Biochemist: The target is Counting factor-associated protein A from Dictyostelium discoideum: QFISIQKYDFSGNCKNSSDSASSFEASSESAAICMQNDLLSGIVTNEGVCLIFNEVPTTFIISTKGDYIVRSIYDINDNNCQGGIIENKAIEIDECFVECADDYHGSTYLFSTETSLNYPSNTFMEISYNGECDGQWKTSFNYLQYYIVNKCNVAHEIETHTFSVGCNSTSSWVSEYAGEVCTVEPTVTTSYPIVDNCGDLDNSNFIDYCNI

The starting minibinder is: MRGIFQKKLELEDKEGNESLLIITILYDDGIIILEIIDGDDVFIFKTDDFAEFIKELWKQALKRVENMPNPPRYRREIIRFIQKFQLLARLFKN

Here is the predicted structure of the unmutated complex.
Amino acid sequence: QFISIQKYDFSGNCKNSSDSASSFEASSESAAICMQNDLLSGIVTNEGVCLIFNEVPTTFIISTKGDYIVRSIYDINDNNCQGGIIENKAIEIDECFVECADDYHGSTYLFSTETSLNYPSNTFMEISYNGECDGQWKTSFNYLQYYIVNKCNVAHEIETHTFSVGCNSTSSWVSEYAGEVCTVEPTVTTSYPIVDNCGDLDNSNFIDYCNI
Amino acid sequence: MRGIFQKKLELEDKEGNESLLIITILYDDGIIILEIIDGDDVFIFKTDDFAEFIKELWKQALKRVENMPNPPRYRREIIRFIQKFQLLARLFKN
């Protein structure tokens, strides 16, 4: 199975602060809606596989138990998830969660499981490996991170700073904007070549892929 | 410390001098710690409020690369790192 973690644009209200005059409550239980058209980005990974992130010296296995995803965390030096489990944590699948920055800004997340590898079209993807990269990424990747192309993302939850991701067959780019909407000219656009081969002969390996 | 996320970036100024930017996120017993090493400078921020942490992480990390005199590829690396952390952090929070 595959584990999917998806981030959506937030369209509801977060719970008001303790000094708010509002009488209604905006919470993950009542306000969270994960609409397909609001999808911004996500990660796909494998169930039951020992996950090692290049930037994070933490190993864990993600599994499913009933309606929950269970995270089993191993010692930082346990590169094979063979030792004892340090911690288990459960997260409900198919339940939209809101993570609020303030009363009106936040993000919604959805955890799900799938029996086949699925990812949206029109995405820029980064595929990470536990070893050398190969051209068979669909069967050998550690995790896959993607961004929907040309979707407006909030760079941070309290600042009016937005960005979008784009790509074509040779390049990817990030455009940053000074407002809450990505409809005016960007203040800066950063471009990068698409990496067809792994750039490192060691184990810190990923490839970029423009899936348009 | 229970969970850790870390990003290392090799920066190059206009004169070609290299330095190392290290962003470290530590999670231990309900406390989230942001540590940024920027050459000789060290920034530390601690909170038990995940929403507050995410705001500070975006602010501080982007600030370190916003005005780099070199090609702005560093912004992409920071954005990718923070987005990856936000997506995966739900797996590490208590």

Structural biologist: All structures and binding effects here are computed rather than measured, and may be mistaken.

Biochemist: Hypothetically, would tyrosine in place of Trp58, in the binder's first helix, make binding worse or better?

Structural biologist: The starting design has no reliable placement on the target, so Trp58's partners are unknown. Predicted binding is neither better nor worse, and the placement stays uncertain.

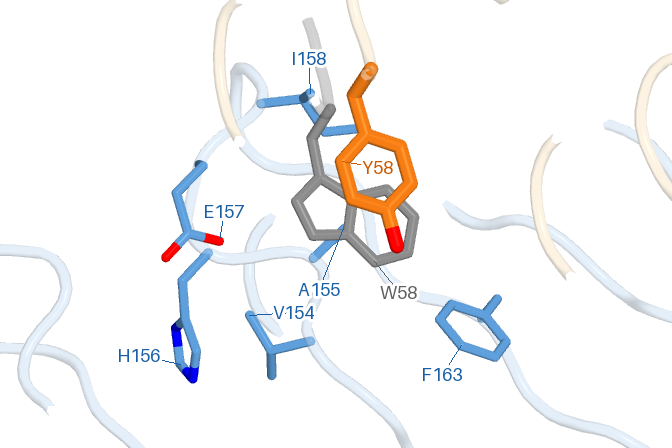
Tyrosine (orange) in place of binder Trp58 (gray), with target residues in blue, including Ala155 and Ile158. Each close-up shows one of several predicted models, with close polar atoms joined by dashes; only those that persist from model to model count as bonds in the text.

Biochemist: Does asparagine in place of Lys84, in the binder's second helix, reduce binding?

Structural biologist: No, predicted binding holds. Neither version docks clearly enough to assign contacts.

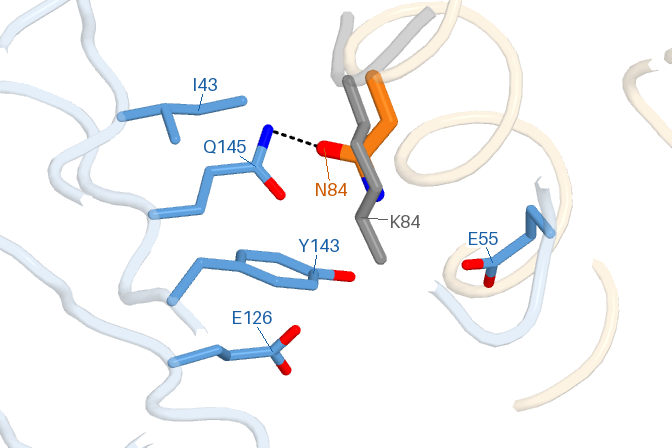
Asparagine in place of binder Lys84, with target Glu55, Tyr143 and Gln145.

Biochemist: Is binding better with histidine in place of Phe92, further along that helix?

Structural biologist: Not better; the prediction is about unchanged, still without a dependable complex to interpret.

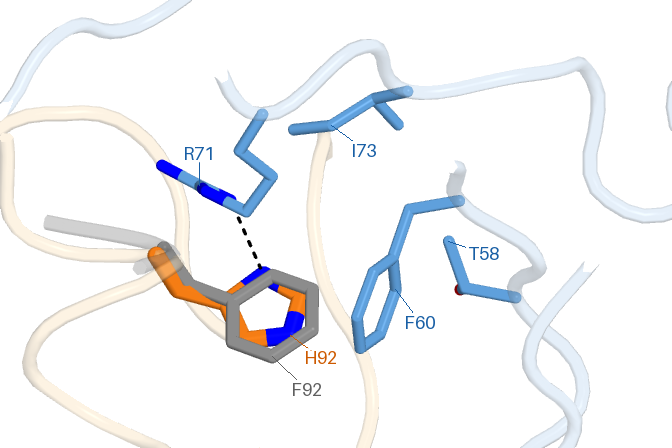
Histidine in place of binder Phe92, with target Phe60, Arg71 and Ile73.

Biochemist: Would leucine in place of the binder's loop residue Ile4, plus glutamate in place of its second-helix Gln83, be a step backward?

Structural biologist: No, a predicted step forward, and this becomes the running best. A defined complex appears, with Leu4 against target Pro57. Glu83 forms a salt bridge with target Lys7 and rests against Tyr147 and Phe163. That charge pair may anchor the helix, but neither mutation can be credited alone.

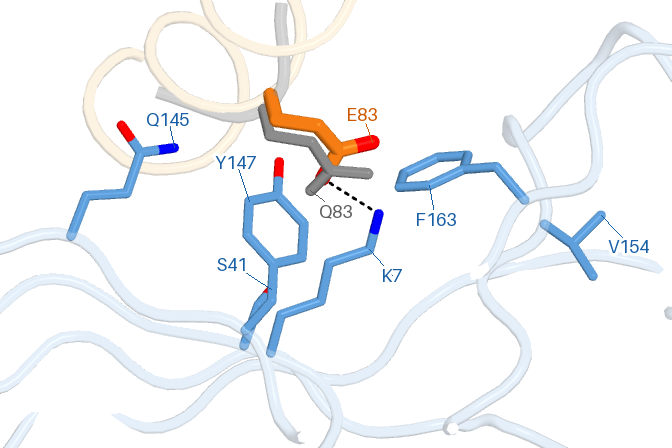
Glutamate in place of binder Gln83, with target Lys7, Tyr147 and Phe163.

Biochemist: Consider lysine in place of Arg2, a binder loop residue salt-bridged to target Glu87. Does it raise, lower or preserve binding?

Structural biologist: Preserves it, as modelled. Lys2 finds no lasting partner, suggesting the bridge is dispensable. Only improvements are carried forward, so Arg2 stays.

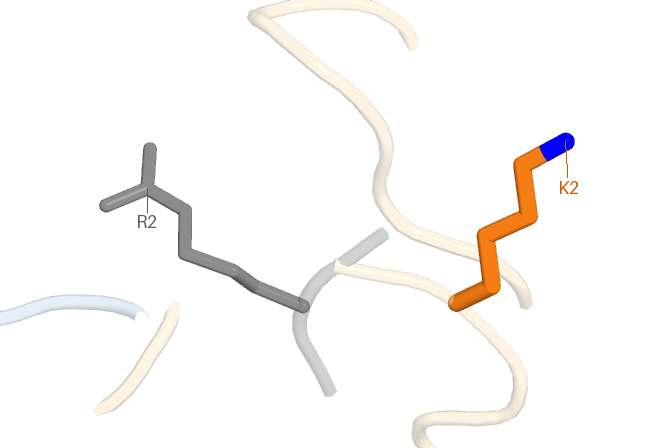
Lysine in place of binder Arg2, with the old binder overlaid on the new pose and no target residue nearby.

Biochemist: Binder Trp58 touches target Ala155 and Ile158, while second-helix Pro72 meets target Thr190 and Tyr192. With arginine in place of Trp58 and serine in place of Pro72, do we lose affinity?

Structural biologist: No, predicted affinity is kept. Arg58 touches target Ile158, hydrogen-bonds to His161 and pairs with Glu176, while Ser72 keeps proline's contacts. New polar interactions may offset the lost aromatic ring.

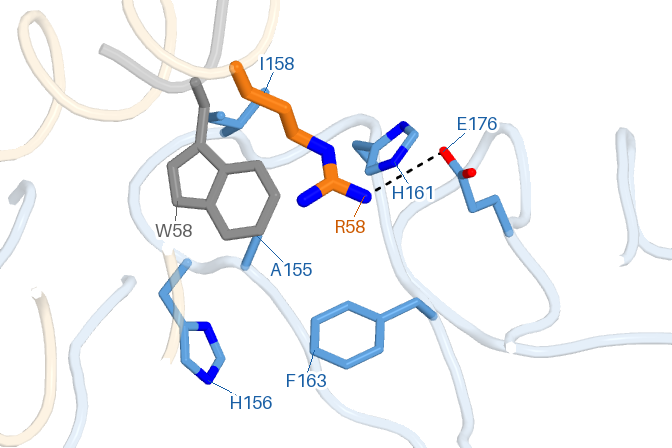
Arginine in place of binder Trp58, with target Ile158, His161 and Glu176.

Biochemist: The binder's own Lys7, on its first strand, just grazes target Glu55. Would histidine in its place make binding worse or better?

Structural biologist: Neither, by prediction. His7 hydrogen-bonds to target Asp202 instead, apparently for little benefit.

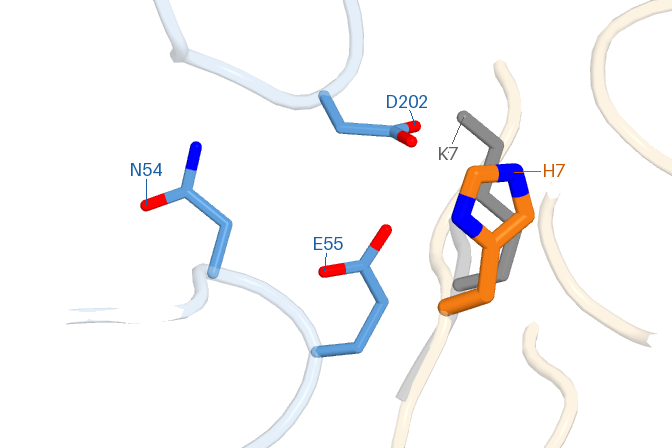
Histidine in place of binder Lys7, with target Glu55 and Asp202.

Biochemist: Does lysine in place of the binder's first-helix Ala51, which brushes target Cys100 and Ala101, reduce binding?

Structural biologist: Yes, it reduces predicted binding. Lys51 gains a salt bridge to target Asp19 and a hydrogen bond to Cys100's backbone, but binder Leu62, Arg90 and Leu91 lose some packing. Accommodating the long side chain may disturb both helices.

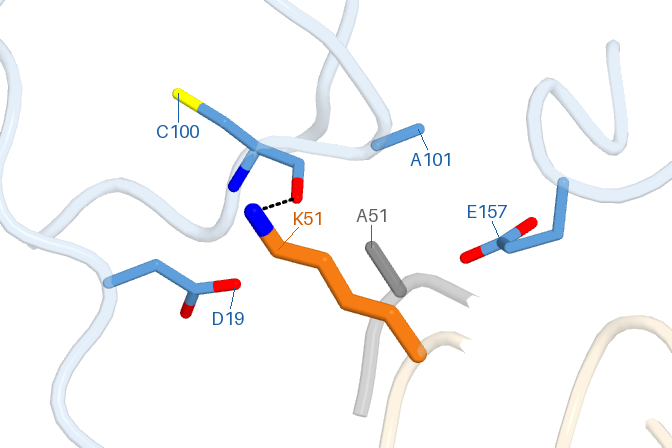
Lysine in place of binder Ala51, with target Asp19, Cys100 and Ala101.

Biochemist: Binder Lys84 now hydrogen-bonds to target Tyr143. Is binding better with tryptophan in its place, or not?

Structural biologist: It's predicted to be worse, and the binder no longer docks convincingly. The rigid double ring may be too bulky here.

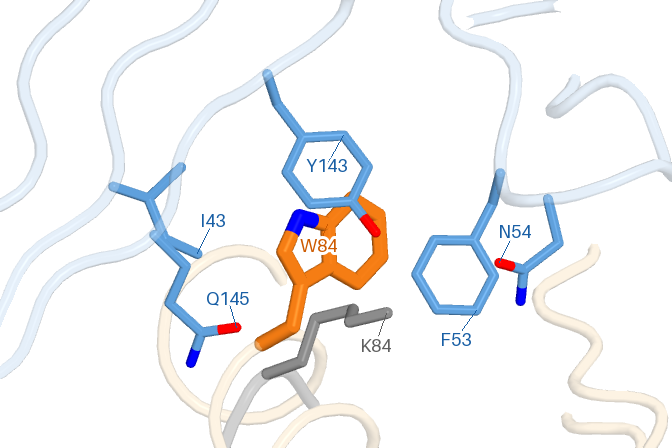
Tryptophan in place of binder Lys84, with target Phe53, Tyr143 and Gln145.

Biochemist: Binder Pro72 lies against target Thr190, its backbone hydrogen-bonded to Tyr192. Would glycine in its place be a step backward?

Structural biologist: No, a large predicted step forward, giving a new running best. Gly72 keeps the backbone bond, while binder Lys55, Leu87 and Arg90 gain contacts with target Ile158, Gln6 and Lys89, respectively. Glycine's unusual backbone freedom may let the helix settle better, which would fit the earlier serine-containing pair bringing no gain.

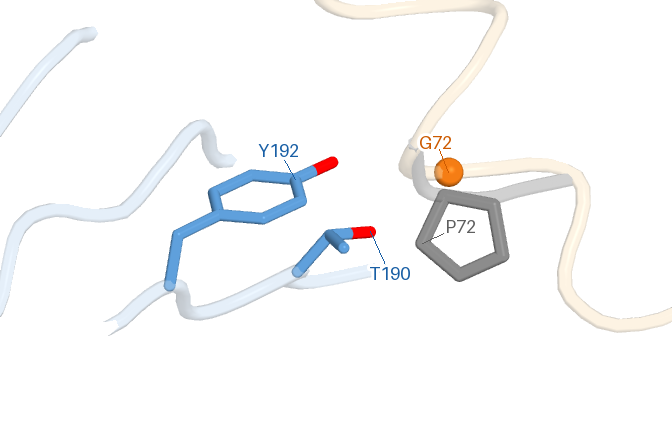
Glycine in place of binder Pro72, with target Thr190 and Tyr192.

Biochemist: Binder Lys7 now pairs with target Glu55, and second-helix Arg90 lies across target Ile91, Phe97 and Phe111. Consider asparagine in place of Lys7 and leucine in place of Arg90. Do they raise, lower or preserve binding?

Structural biologist: They preserve it in the prediction. Asn7 has no stable contact, while Leu90 meets target Phe97, Tyr109 and Phe111 and retains the backbone bond to Lys89. Packing probably matters more than charge at position 90.

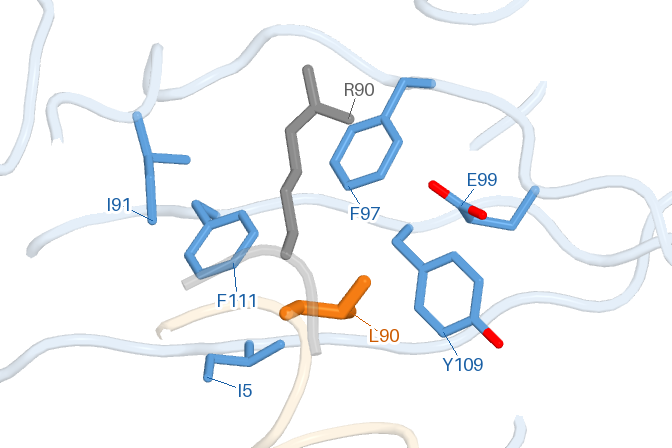
Leucine in place of binder Arg90, with target Phe97, Tyr109 and Phe111.

Biochemist: With asparagine in place of the binder's second-helix Arg73, whose backbone hydrogen-bonds to target Tyr192, do we lose affinity?

Structural biologist: No, computed affinity is kept. Asn73 only skims target Thr190, Ser191 and Tyr192, so that bond seems inessential.

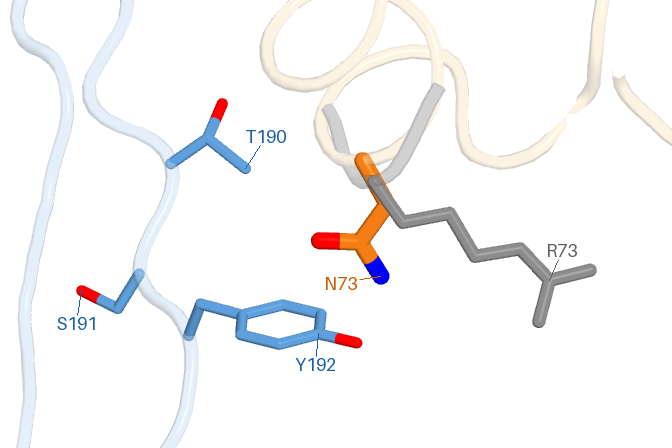
Asparagine in place of binder Arg73, with target Thr190, Ser191 and Tyr192.

Biochemist: The binder's second-helix Leu91 nestles against target Arg71, Ile91 and Phe111. Hypothetically, would alanine in its place make binding worse or better?

Structural biologist: Far worse, as predicted. Ala91 reaches only Phe111, its backbone bond to target Arg71 disappears, and the binder shifts. A methyl group probably cannot fill this largely hydrophobic site.

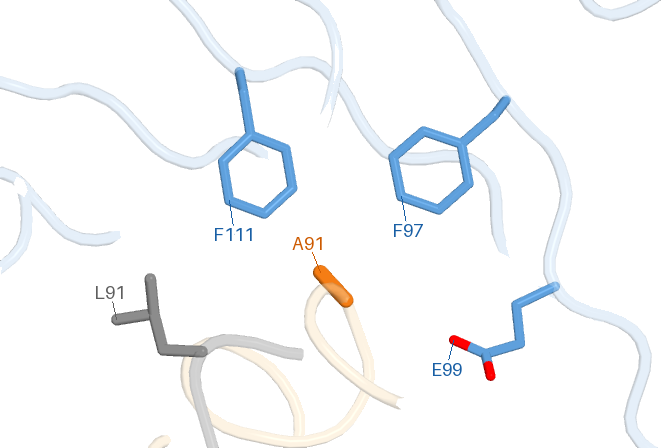
Alanine in place of binder Leu91, with the old binder overlaid on the new pose beside target Phe97, Glu99 and Phe111.

Biochemist: Binder Leu4 touches target Pro57, and Lys84 contacts target Glu55, Tyr143 and Gln145. Does valine in place of Leu4, with leucine in place of Lys84, reduce binding?

Structural biologist: No, modelled binding holds. Val4 still touches Pro57, and Leu84 leans on target Phe53 and Glu55. That packing may compensate for lysine's lost salt bridge and hydrogen bond, without tryptophan's bulk.

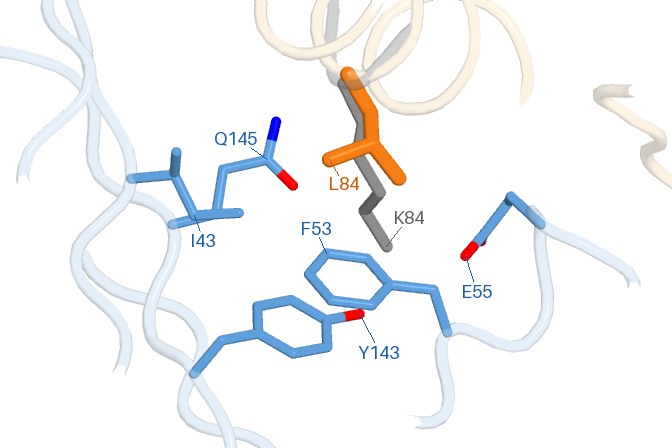
Leucine in place of binder Lys84, with target Phe53, Glu55 and Tyr143.

Biochemist: Is binding better with isoleucine in place of the binder's second-helix Arg76, which rests on target Tyr192?

Structural biologist: No, it's predicted to be worse. Ile76 touches target Val174, Thr190 and Tyr192, so local contacts don't explain the drop. Binder Leu91 loses its packing against target Arg71, which might contribute.

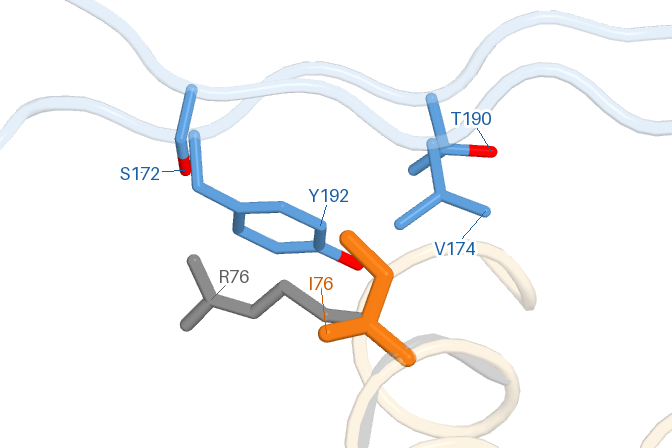
Isoleucine in place of binder Arg76, with target Val174, Thr190 and Tyr192.

Biochemist: Binder Arg73 bonds to target Tyr192, and Arg90 covers the target's Phe97 patch. Would lysine in place of Arg73 and histidine in place of Arg90 be a step backward?

Structural biologist: No, the prediction is more like standing still. Lys73 lies against Tyr192, while His90 keeps the aromatic packing and hydrogen-bonds to target Glu99. Both positions look tolerant.

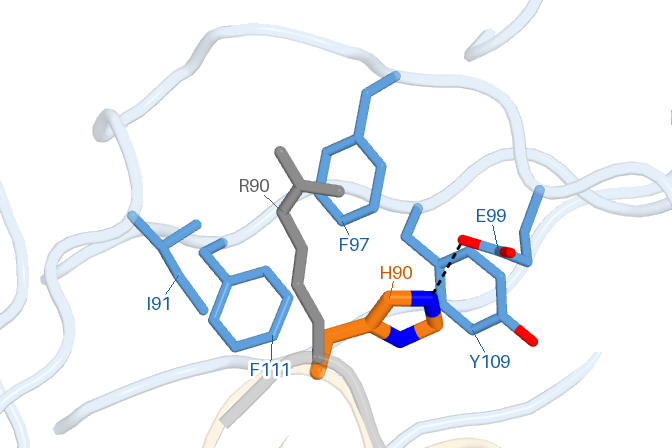
Histidine in place of binder Arg90, with target Phe97, Glu99 and Phe111.

Biochemist: For this round, consider arginine in place of binder Lys7, salt-bridged to target Glu55. Does it raise, lower or preserve binding?

Structural biologist: It's expected to preserve it. Arg7 pairs with target Asp202 instead, apparently an even trade of acidic partners.

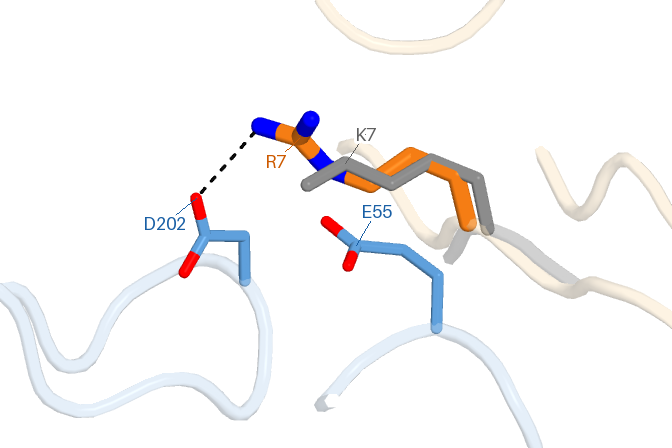
Arginine in place of binder Lys7, with target Glu55 and Asp202.

Biochemist: If we put phenylalanine in place of the binder's first-helix Leu62, which touches target His161, do we lose affinity?

Structural biologist: No, we gain predicted affinity, and this becomes the running best. Phe62 keeps His161 and also reaches target Ile158, which binder Lys55 releases. The broader ring plausibly covers this surface better.

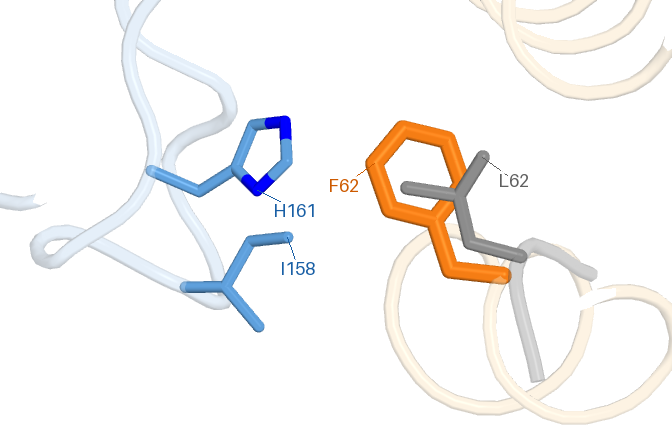
Phenylalanine in place of binder Leu62, with target Ile158 and His161.

Biochemist: Would glutamate in place of binder Arg73, still backbone-bonded to target Tyr192, make binding worse or better?

Structural biologist: Neither, as computed. Glu73 rests against Tyr192, and charge seems unimportant at this position.

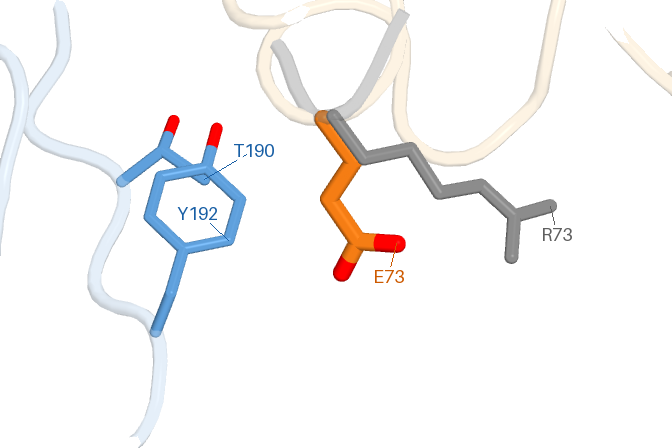
Glutamate in place of binder Arg73, with target Thr190 and Tyr192.

Biochemist: Which design ranks best overall?

Structural biologist: The one combining Leu4, Phe62, Gly72 and Glu83. It is predicted to bind far better than the start, with moderate confidence in its interface: MRGLFQKKLELEDKEGNESLLIITILYDDGIIILEIIDGDDVFIFKTDDFAEFIKELWKQAFKRVENMPNPGRYRREIIRFIEKFQLLARLFKN

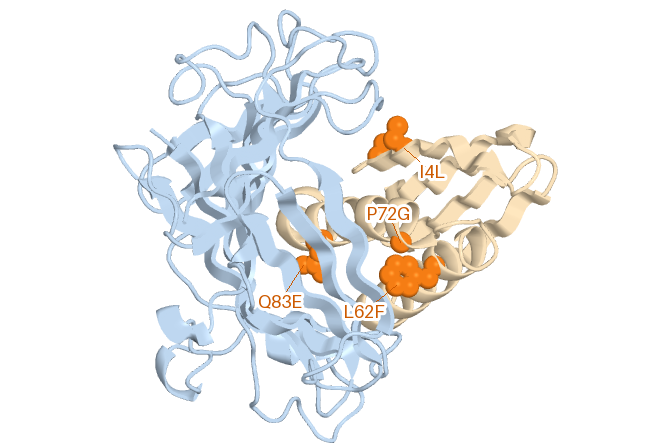
The final complex, with the target pale blue, the binder pale orange and side chains differing from the start as orange spheres.

Biochemist: What does this target want from a binder?

Structural biologist: The predictions favor an interface carried mainly by the binder's second helix. Its hydrophobic Leu87, Leu88, Leu91 and Phe92 cover a target surface including Ile43, Phe53, Phe60 and Phe111. Alongside, binder Glu83, Arg80 and Arg75 pair with target Lys7, Glu126 and Glu176, respectively, though no round isolates those bridges. Glycine is favored at binder position 72, and arginine at 76, where it hydrogen-bonds to target Ser172 in the final model.

On the binder's first helix, the predictions favor a small residue at 51 and an aromatic ring at 62. Positions 2, 7, 73 and 90 tolerate the alternatives tried. For predicted binding, avoid lysine at 51, proline at 72, isoleucine at 76, tryptophan at 84 and especially shrinking Leu91 to alanine.